A binder for this site on ClpC1, the ATP-binding subunit of the Mycolicibacterium Clp protease, faces a mixed chemical problem. Aromatic and aliphatic side chains sit among charged and polar ones, so it must cover the greasy surface without burying a charge that has no partner.

Target sequence: MFERYTEEAKELIGHAQLEARHLGHNMLGPEHLLLGALRTDGPVAVVLTEAGLSHPRAVETLRHFCGAEVPPPEGHVPFSDAGRAALGDAMTIADERGDRHIGAEHILLAVTCAEVDLTARLLGEMNVDVAALRARLAATTL

The starting design, a 64-residue helical minibinder: SAERDLVKLTGIKTLVYMFGDDGDIDSVDKALQSTKDPEVVEELKKFKADLIKENEEWLRKARQ

Here is the predicted structure of the unmutated complex.
Amino acid sequence: MFERYTEEAKELIGHAQLEARHLGHNMLGPEHLLLGALRTDGPVAVVLTEAGLSHPRAVETLRHFCGAEVPPPEGHVPFSDAGRAALGDAMTIADERGDRHIGAEHILLAVTCAEVDLTARLLGEMNVDVAALRARLAATTL
Amino acid sequence: SAERDLVKLTGIKTLVYMFGDDGDIDSVDKALQSTKDPEVVEELKKFKADLIKENEEWLRKARQ
Repeated sequence: MFERYTEEAKELIGHAQLEARHLGHNMLGPEHLLLGALRTDGPVAVVLTEAGLSHPRAVETLRHFCGAEVPPPEGHVPFSDAGRAALGDAMTIADERGDRHIGAEHILLAVTCAEVDLTARLLGEMNVDVAALRARLAATTL
Repeated sequence: SAERDLVKLTGIKTLVYMFGDDGDIDSVDKALQSTKDPEVVEELKKFKADLIKENEEWLRKARQ
């Protein structure tokens, strides 16, 4: 299981943890996985940037949405239910595609699947064509 | 680079806390095999020791 995550996916998740801490959030959700992907140096980050996402704008937008922060626990920020579901969905997407690995593309396909969550609201605020983004993520090969 | 290794370490720790089984210790050992930065190596060794200690405490409680 753990070995299926690519090096890029592990870096994405590491960045997501740091983003949640930096924002002062007490749960790691799909929105932080998106921010984490924007911090990696790989094909998924390029796809996101070309779709109109930028890390500074995404952070500013999330701060606007989330309001007052509860100080995070020191150290580890646990996954929210939605964040855990996104990683489970990433594995399902990889399995359905016949991919042995779980990569950044699978994580972002899972993160962009929901239509009414905070990540969907963020993408809408940034005028991202989600269907086009998902098509490019699905076409990304590693 | 040492910075990318530390981010990857954070990702490994985050996944271990989500899954929480013996397979996670093996993943830390594999990271130790590929990591050259002495500070990252030391942090991975500390993390492994903490995981082992947590597993031992859990087993001790389960036997009571």

Structures and binding changes alike come from computer prediction, with nothing measured in the lab. Helix 1 of the binder makes most of the starting contacts, while helix 2 reaches target F2. Each variant is built on and compared with the reference, the best design so far. Residues belong to the binder unless labelled as the target's.

## Variant 1

Q: Y17 in helix 1 rests against target H76, while nearby G20 and loop residue P38 have no lasting target contact. What does Y17H+G20R+P38L do?

A: Predicted affinity is about unchanged, and the reference stays. Histidine keeps the contact with target H76, plausibly as one ring replacing another, and R20 and L38 find no partner.

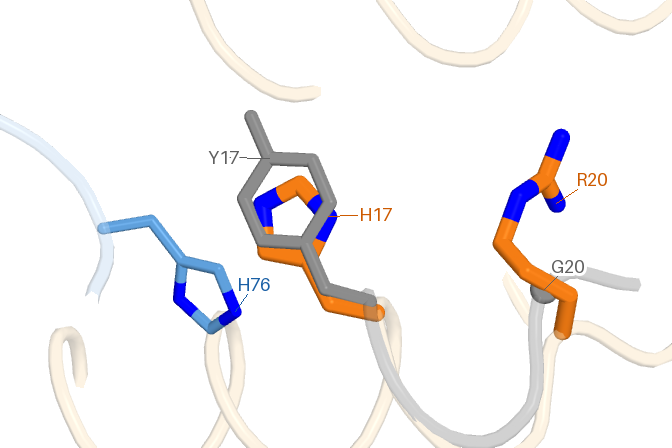
Y17H+G20R near target H76, with old side chains gray, new ones orange and target residues blue. Here and below, any dashes link polar atoms that lie close in one sampled model; a bond that most other predictions lack is treated as absent in the text.

## Variant 2

Q: In helix 1, G11 grazes target K10, I13 and G14, Y17 meets target H76, and M18 nestles against target F79, R84 and L87. How does G11M+Y17F+M18R fare?

A: It ranks far lower, with no reliable bound arrangement. Methionine may crowd the close approach at position 11, and arginine may bring charge into a largely greasy patch.

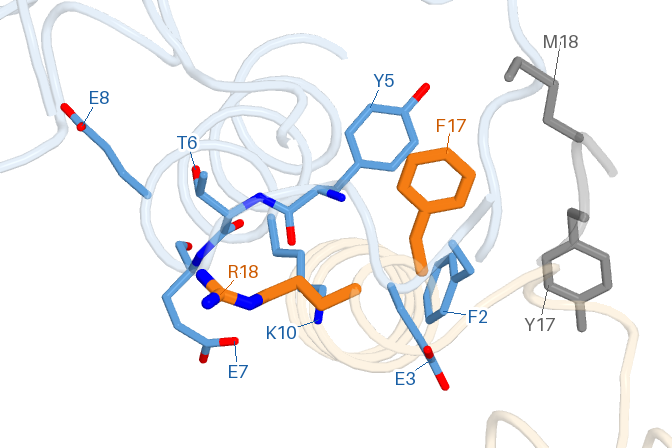
M18R+Y17F, overlaid on the earlier design's pose, with target residues including F2, Y5 and K10.

## Variant 3

Q: T14 in helix 1 touches target I13 and F79 and hydrogen-bonds to target Q17. S27 in helix 2 meets target F2. What follows from T14L+S27I?

A: Predicted affinity falls. I27 still meets target F2, and L14 reaches target H76 but gives up the hydrogen bond. Leucine's shape or the added bulk at position 27 may fit poorly.

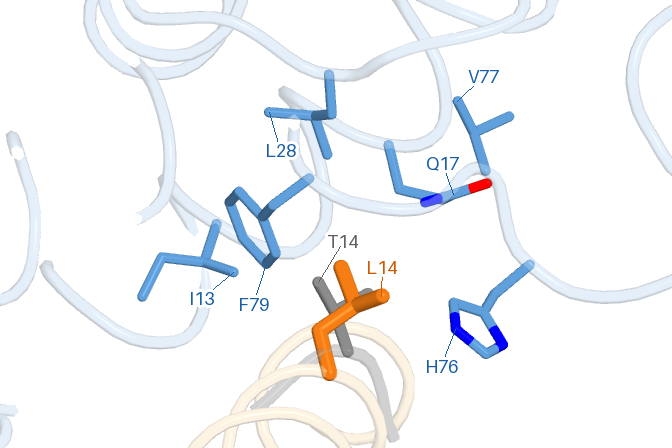
T14L among target I13, Q17, H76 and F79.

## Variant 4

Q: K8 in helix 1 forms a salt bridge with target E7, T14 bonds to target Q17, and K30 in helix 2 has no steady partner. What about K8Q+T14I+K30M?

A: It ranks about level and is not kept. Q8 hydrogen-bonds to target E11, and S27 to target E3. I14 packs against target I13, Q17, H76 and F79 without threonine's hydrogen bond, suggesting that bond is dispensable or can be offset.

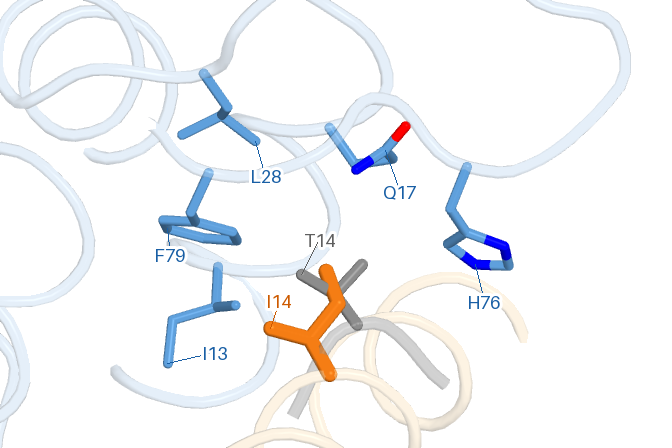
T14I beside target I13, Q17, H76 and F79.

## Variant 5

Q: Y17 lies against target H76, while G20 and helix 2's S34 make no steady contact. Where does Y17H+G20R+S34A land?

A: It is expected to be a much stronger binder and becomes the reference. A34 packs against target F2 and E3, and D22 gains a salt bridge to target R84. Variant 1 shared the other two swaps, which points toward S34A, at least in this combination. Alanine favors helices and may settle against the target's aromatic ring better than serine.

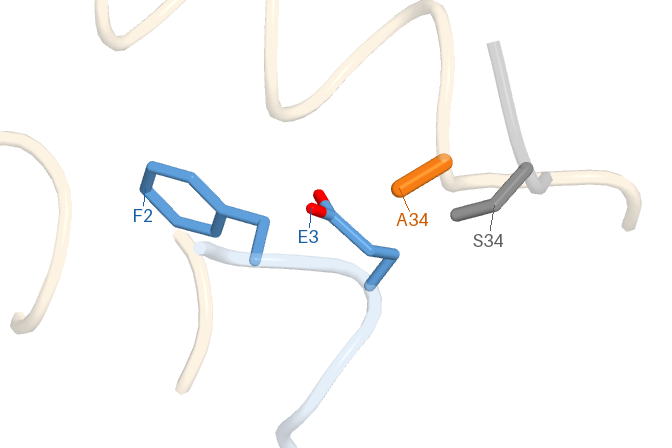
S34A near target F2 and E3, with the old binder overlaid on the new pose.

## Variant 6

Q: Along helix 1, K8 pairs with target E7, I12 touches target F2 and K10, and T14 meets target I13, Q17 and F79. What does K8R+I12Y+T14S bring?

A: Predicted affinity falls sharply, although R8 bridges to target E7 and E11. Y12 loses its hold, S14 no longer reaches target I13, and A31 and A34 leave target F2. Lost nonpolar packing probably outweighs the added charge pairing.

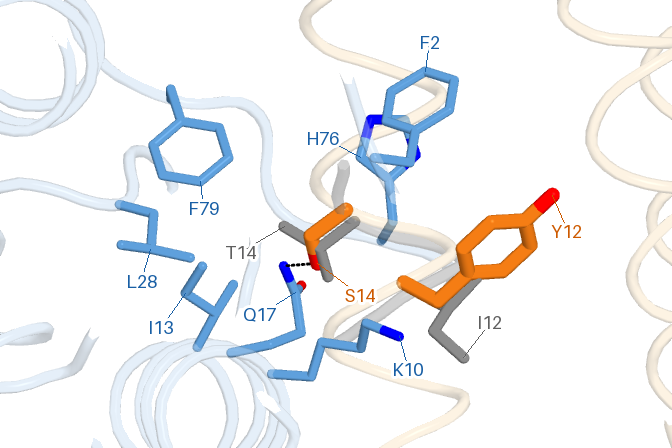
T14S+I12Y with target F2, K10, I13, Q17 and F79.

## Variant 7

Q: T10 in helix 1 sits against target G14, Q17 and L18, H17 meets target H76, and D29 in helix 2 has no partner. How does T10E+H17Y+D29E compare?

A: It ranks far lower. E10 gains a salt bridge to target R21 but leaves target Q17 and L18, while Y17 retains target H76. F19 and A34 also lose target F2, so the longer, charged side chain may be shifting the binder.

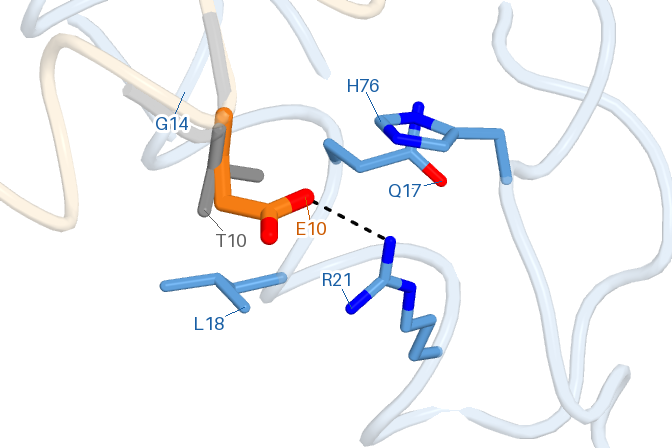
T10E near target G14, Q17, L18 and R21.

## Variant 8

Q: E54 and N55 in helix 3 have no steady hold on the target. Does E54A+N55T matter?

A: Predicted affinity holds about steady, and the reference stays. Neither new residue engages the target, which probably explains the tolerance.

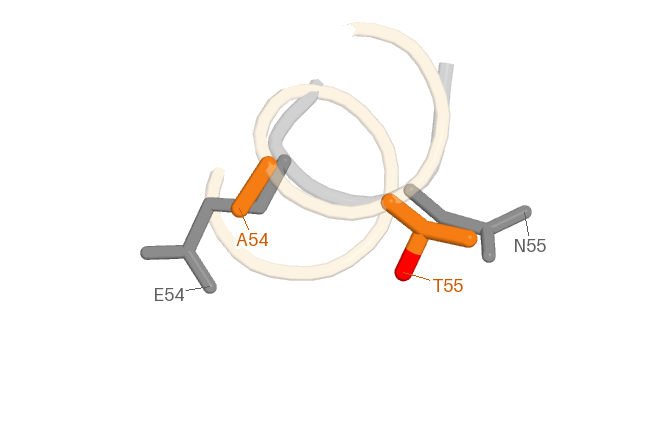
E54A+N55T, with no target residue close enough to draw.

## Variant 9

Q: T10, G11 and T14 together face the target helix bearing I13, G14 and Q17. What happens with T10E+G11I+T14S?

A: It is expected to be a much weaker binder, and its placement is uncertain. Glycine probably lets the helices approach closely in a way isoleucine cannot, though both other swaps also appeared in earlier setbacks.

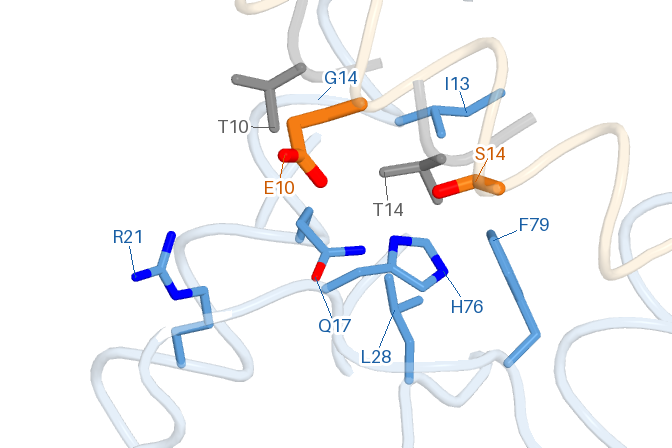
T14S+T10E with target I13, G14, Q17 and R21.

## Variant 10

Q: I12, L15 in helix 1 and A34 all touch target F2, with L15 also against target Y5 and I13. What comes of I12F+L15F+A34R?

A: Predicted affinity falls steeply. Both new rings reach target F2, but F15 loses target I13, R34 has no stable contact, and F19 leaves target M1 and F2. This cluster may lack room for so much bulk.

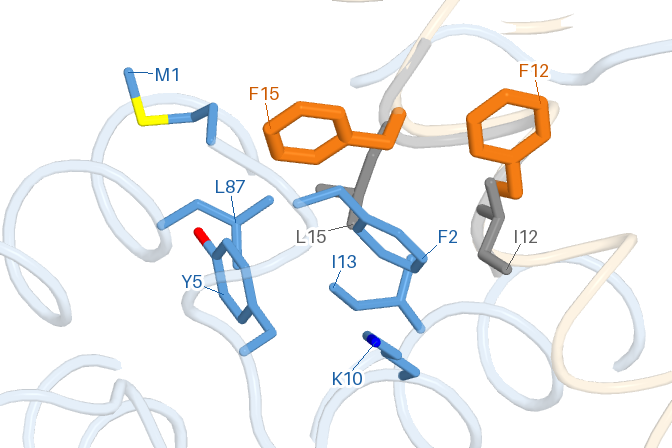
L15F+I12F around target M1, F2, Y5 and I13.

## Variant 11

Q: T14 contacts target I13, Q17 and F79, and H17 leans on target H76. How does T14S+H17D do?

A: It ranks far lower, even though S14 hydrogen-bonds to target Q17 and D17 to target H76. Serine again loses target I13, hinting that threonine's methyl group matters, but the aspartate could contribute too.

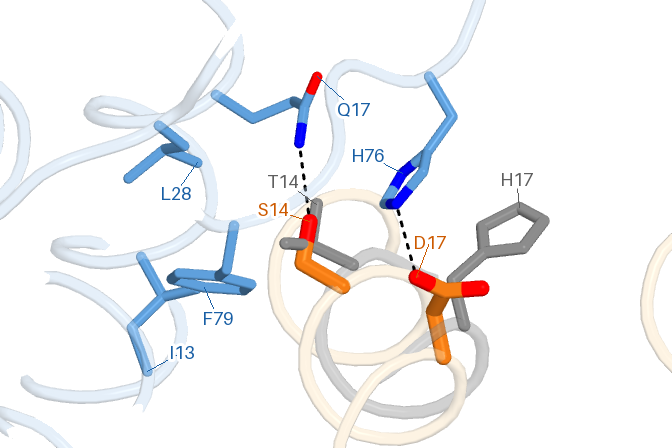
T14S+H17D beside target I13, Q17, H76 and F79.

## Variant 12

Q: I12, L15 and helix 2's A31 gather around target F2. What is the effect of I12L+L15R+A31S?

A: Predicted affinity falls a long way, and no dependable complex emerges. Arginine in leucine's greasy seat is the likeliest cause, although it is not tested alone.

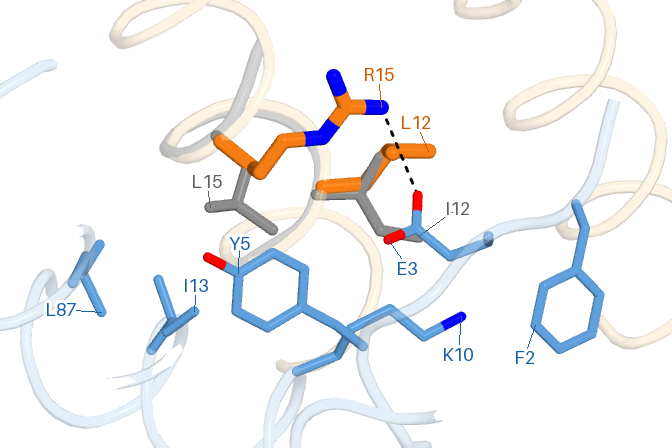
L15R+I12L with target F2, Y5, K10 and I13.

## Variant 13

Q: Neither T35 in helix 2 nor E54 in helix 3 steadily touches the target. Where does T35V+E54A rank?

A: Far lower. The new residues also stay off the target, and R4 gains contact with target E11. The contacts do not explain the drop.

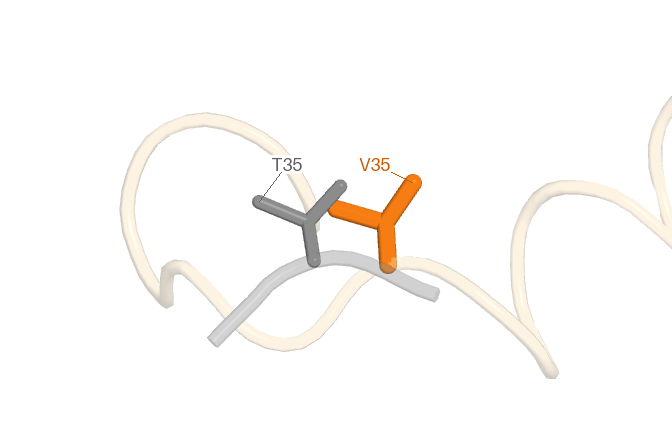
T35V, with no target residue near enough to show.

## Variant 14

Q: S1, at the tip of the chain, lacks a steady target partner, as does T35. What does S1N+T35V give?

A: It is expected to be a weaker binder. Neither new residue engages, but I12 loses target K10, M18 loses target R84, and A34 loses target E3. An indirect shift in seating may be responsible.

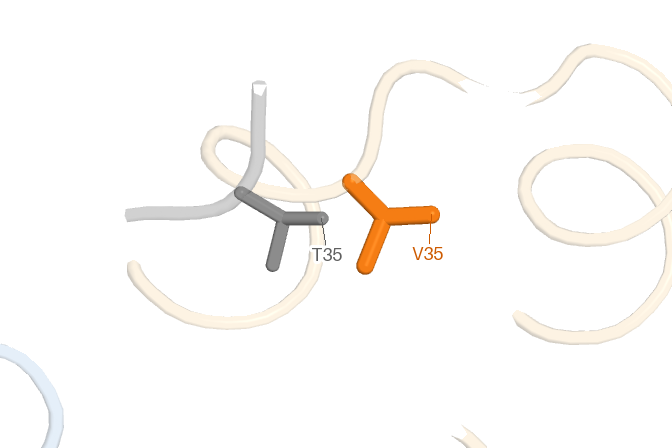
T35V in this variant, with no target residue within drawing range.

## Variant 15

Q: T35 and P38, in the loop just beyond it, both lack lasting target contacts. How does T35V+P38L turn out?

A: Predicted affinity rises sharply, making this the reference. V35 and L38 stay off the target, yet L6 now meets target L18 and S27 hydrogen-bonds to the backbone of target M1, while K8 loses its salt bridge. The pair may adjust how the helices sit. Neither swap brought a gain with earlier partners, so the benefit seems to depend on context.

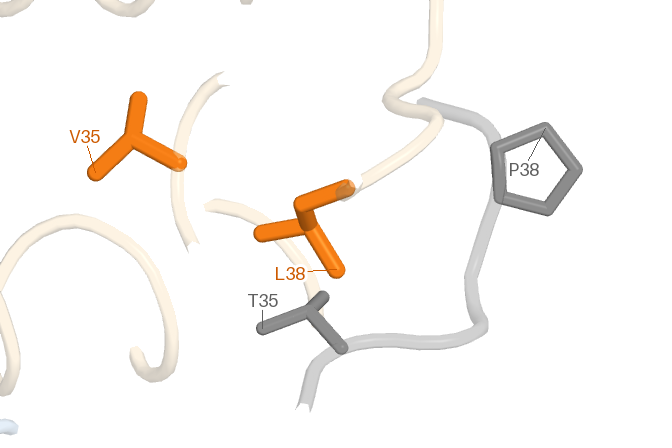
T35V+P38L, with the old binder overlaid on the new pose and no target residue close enough to draw.

## Variant 16

Q: L15 lies against target F2, Y5 and I13, and A34 against target F2. What about L15S+A34R?

A: It ranks far lower and cannot be placed with confidence. Serine probably leaves a hydrophobic gap, while arginine may be too large for alanine's spot.

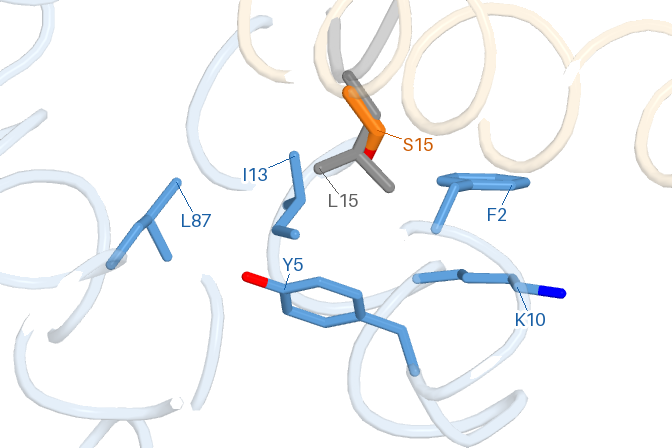
L15S among target F2, Y5, I13 and L87.

## Variant 17

Q: In helix 1, G11 skims target K10, I13 and G14, F19 covers target M1, F2 and Y5, and D22 pairs with target R84. What does G11Q+F19T+D22W change?

A: Predicted affinity falls heavily. Q11 presses against target K10, E11 and G14, apparently displacing V7 from the last two. T19 has no steady partner, and W22 trades the salt bridge for contact with target M1. Any of these could contribute.

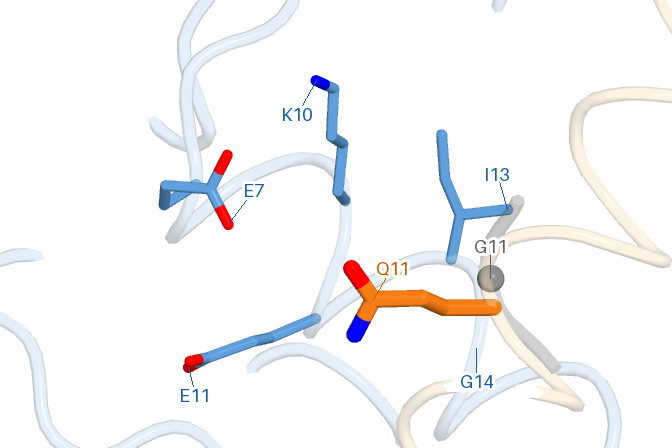
G11Q near target K10, E11, I13 and G14.

## What this target wants

The best design is variant 15, which carries Y17H+G20R+S34A+T35V+P38L. It has a confidently modelled interface and is expected to be a much stronger binder than the start.

Final sequence: SAERDLVKLTGIKTLVHMFRDDGDIDSVDKALQAVKDLEVVEELKKFKADLIKENEEWLRKARQ

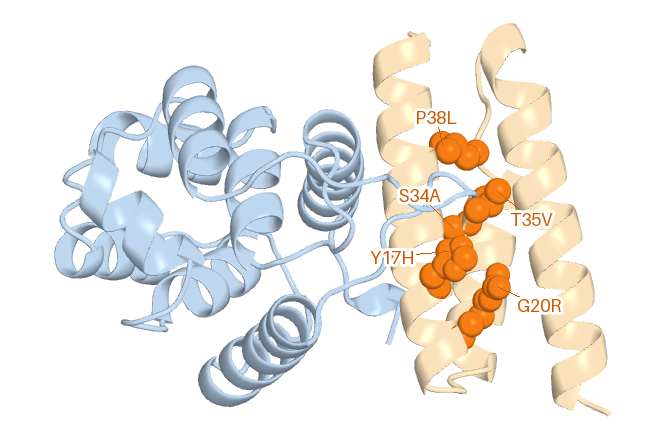
The final complex, with the target pale blue, the binder pale orange and side chains changed from the start as orange spheres.

The predictions favor a closely fitted nonpolar cluster around target F2: aliphatic I12 and L15, aromatic F19, and small A31 and A34. M18 extends that surface to target F79 and L87. Along the target helix, they favor compact V7 and T10, glycine at 11, and a beta-branched residue at 14. At the rim, histidine or tyrosine at 17 meets target H76, and acidic D22 pairs with target R84. Away from the contacts, V35 and L38 are favored together.

Because the swaps came in groups, the cautions are inferences: avoid bulk at 11 and 34, charge at 10 and 18, serine at 14, and polar side chains at 15 and 19. In these predictions, a new salt bridge or hydrogen bond seldom makes up for disturbed nonpolar packing.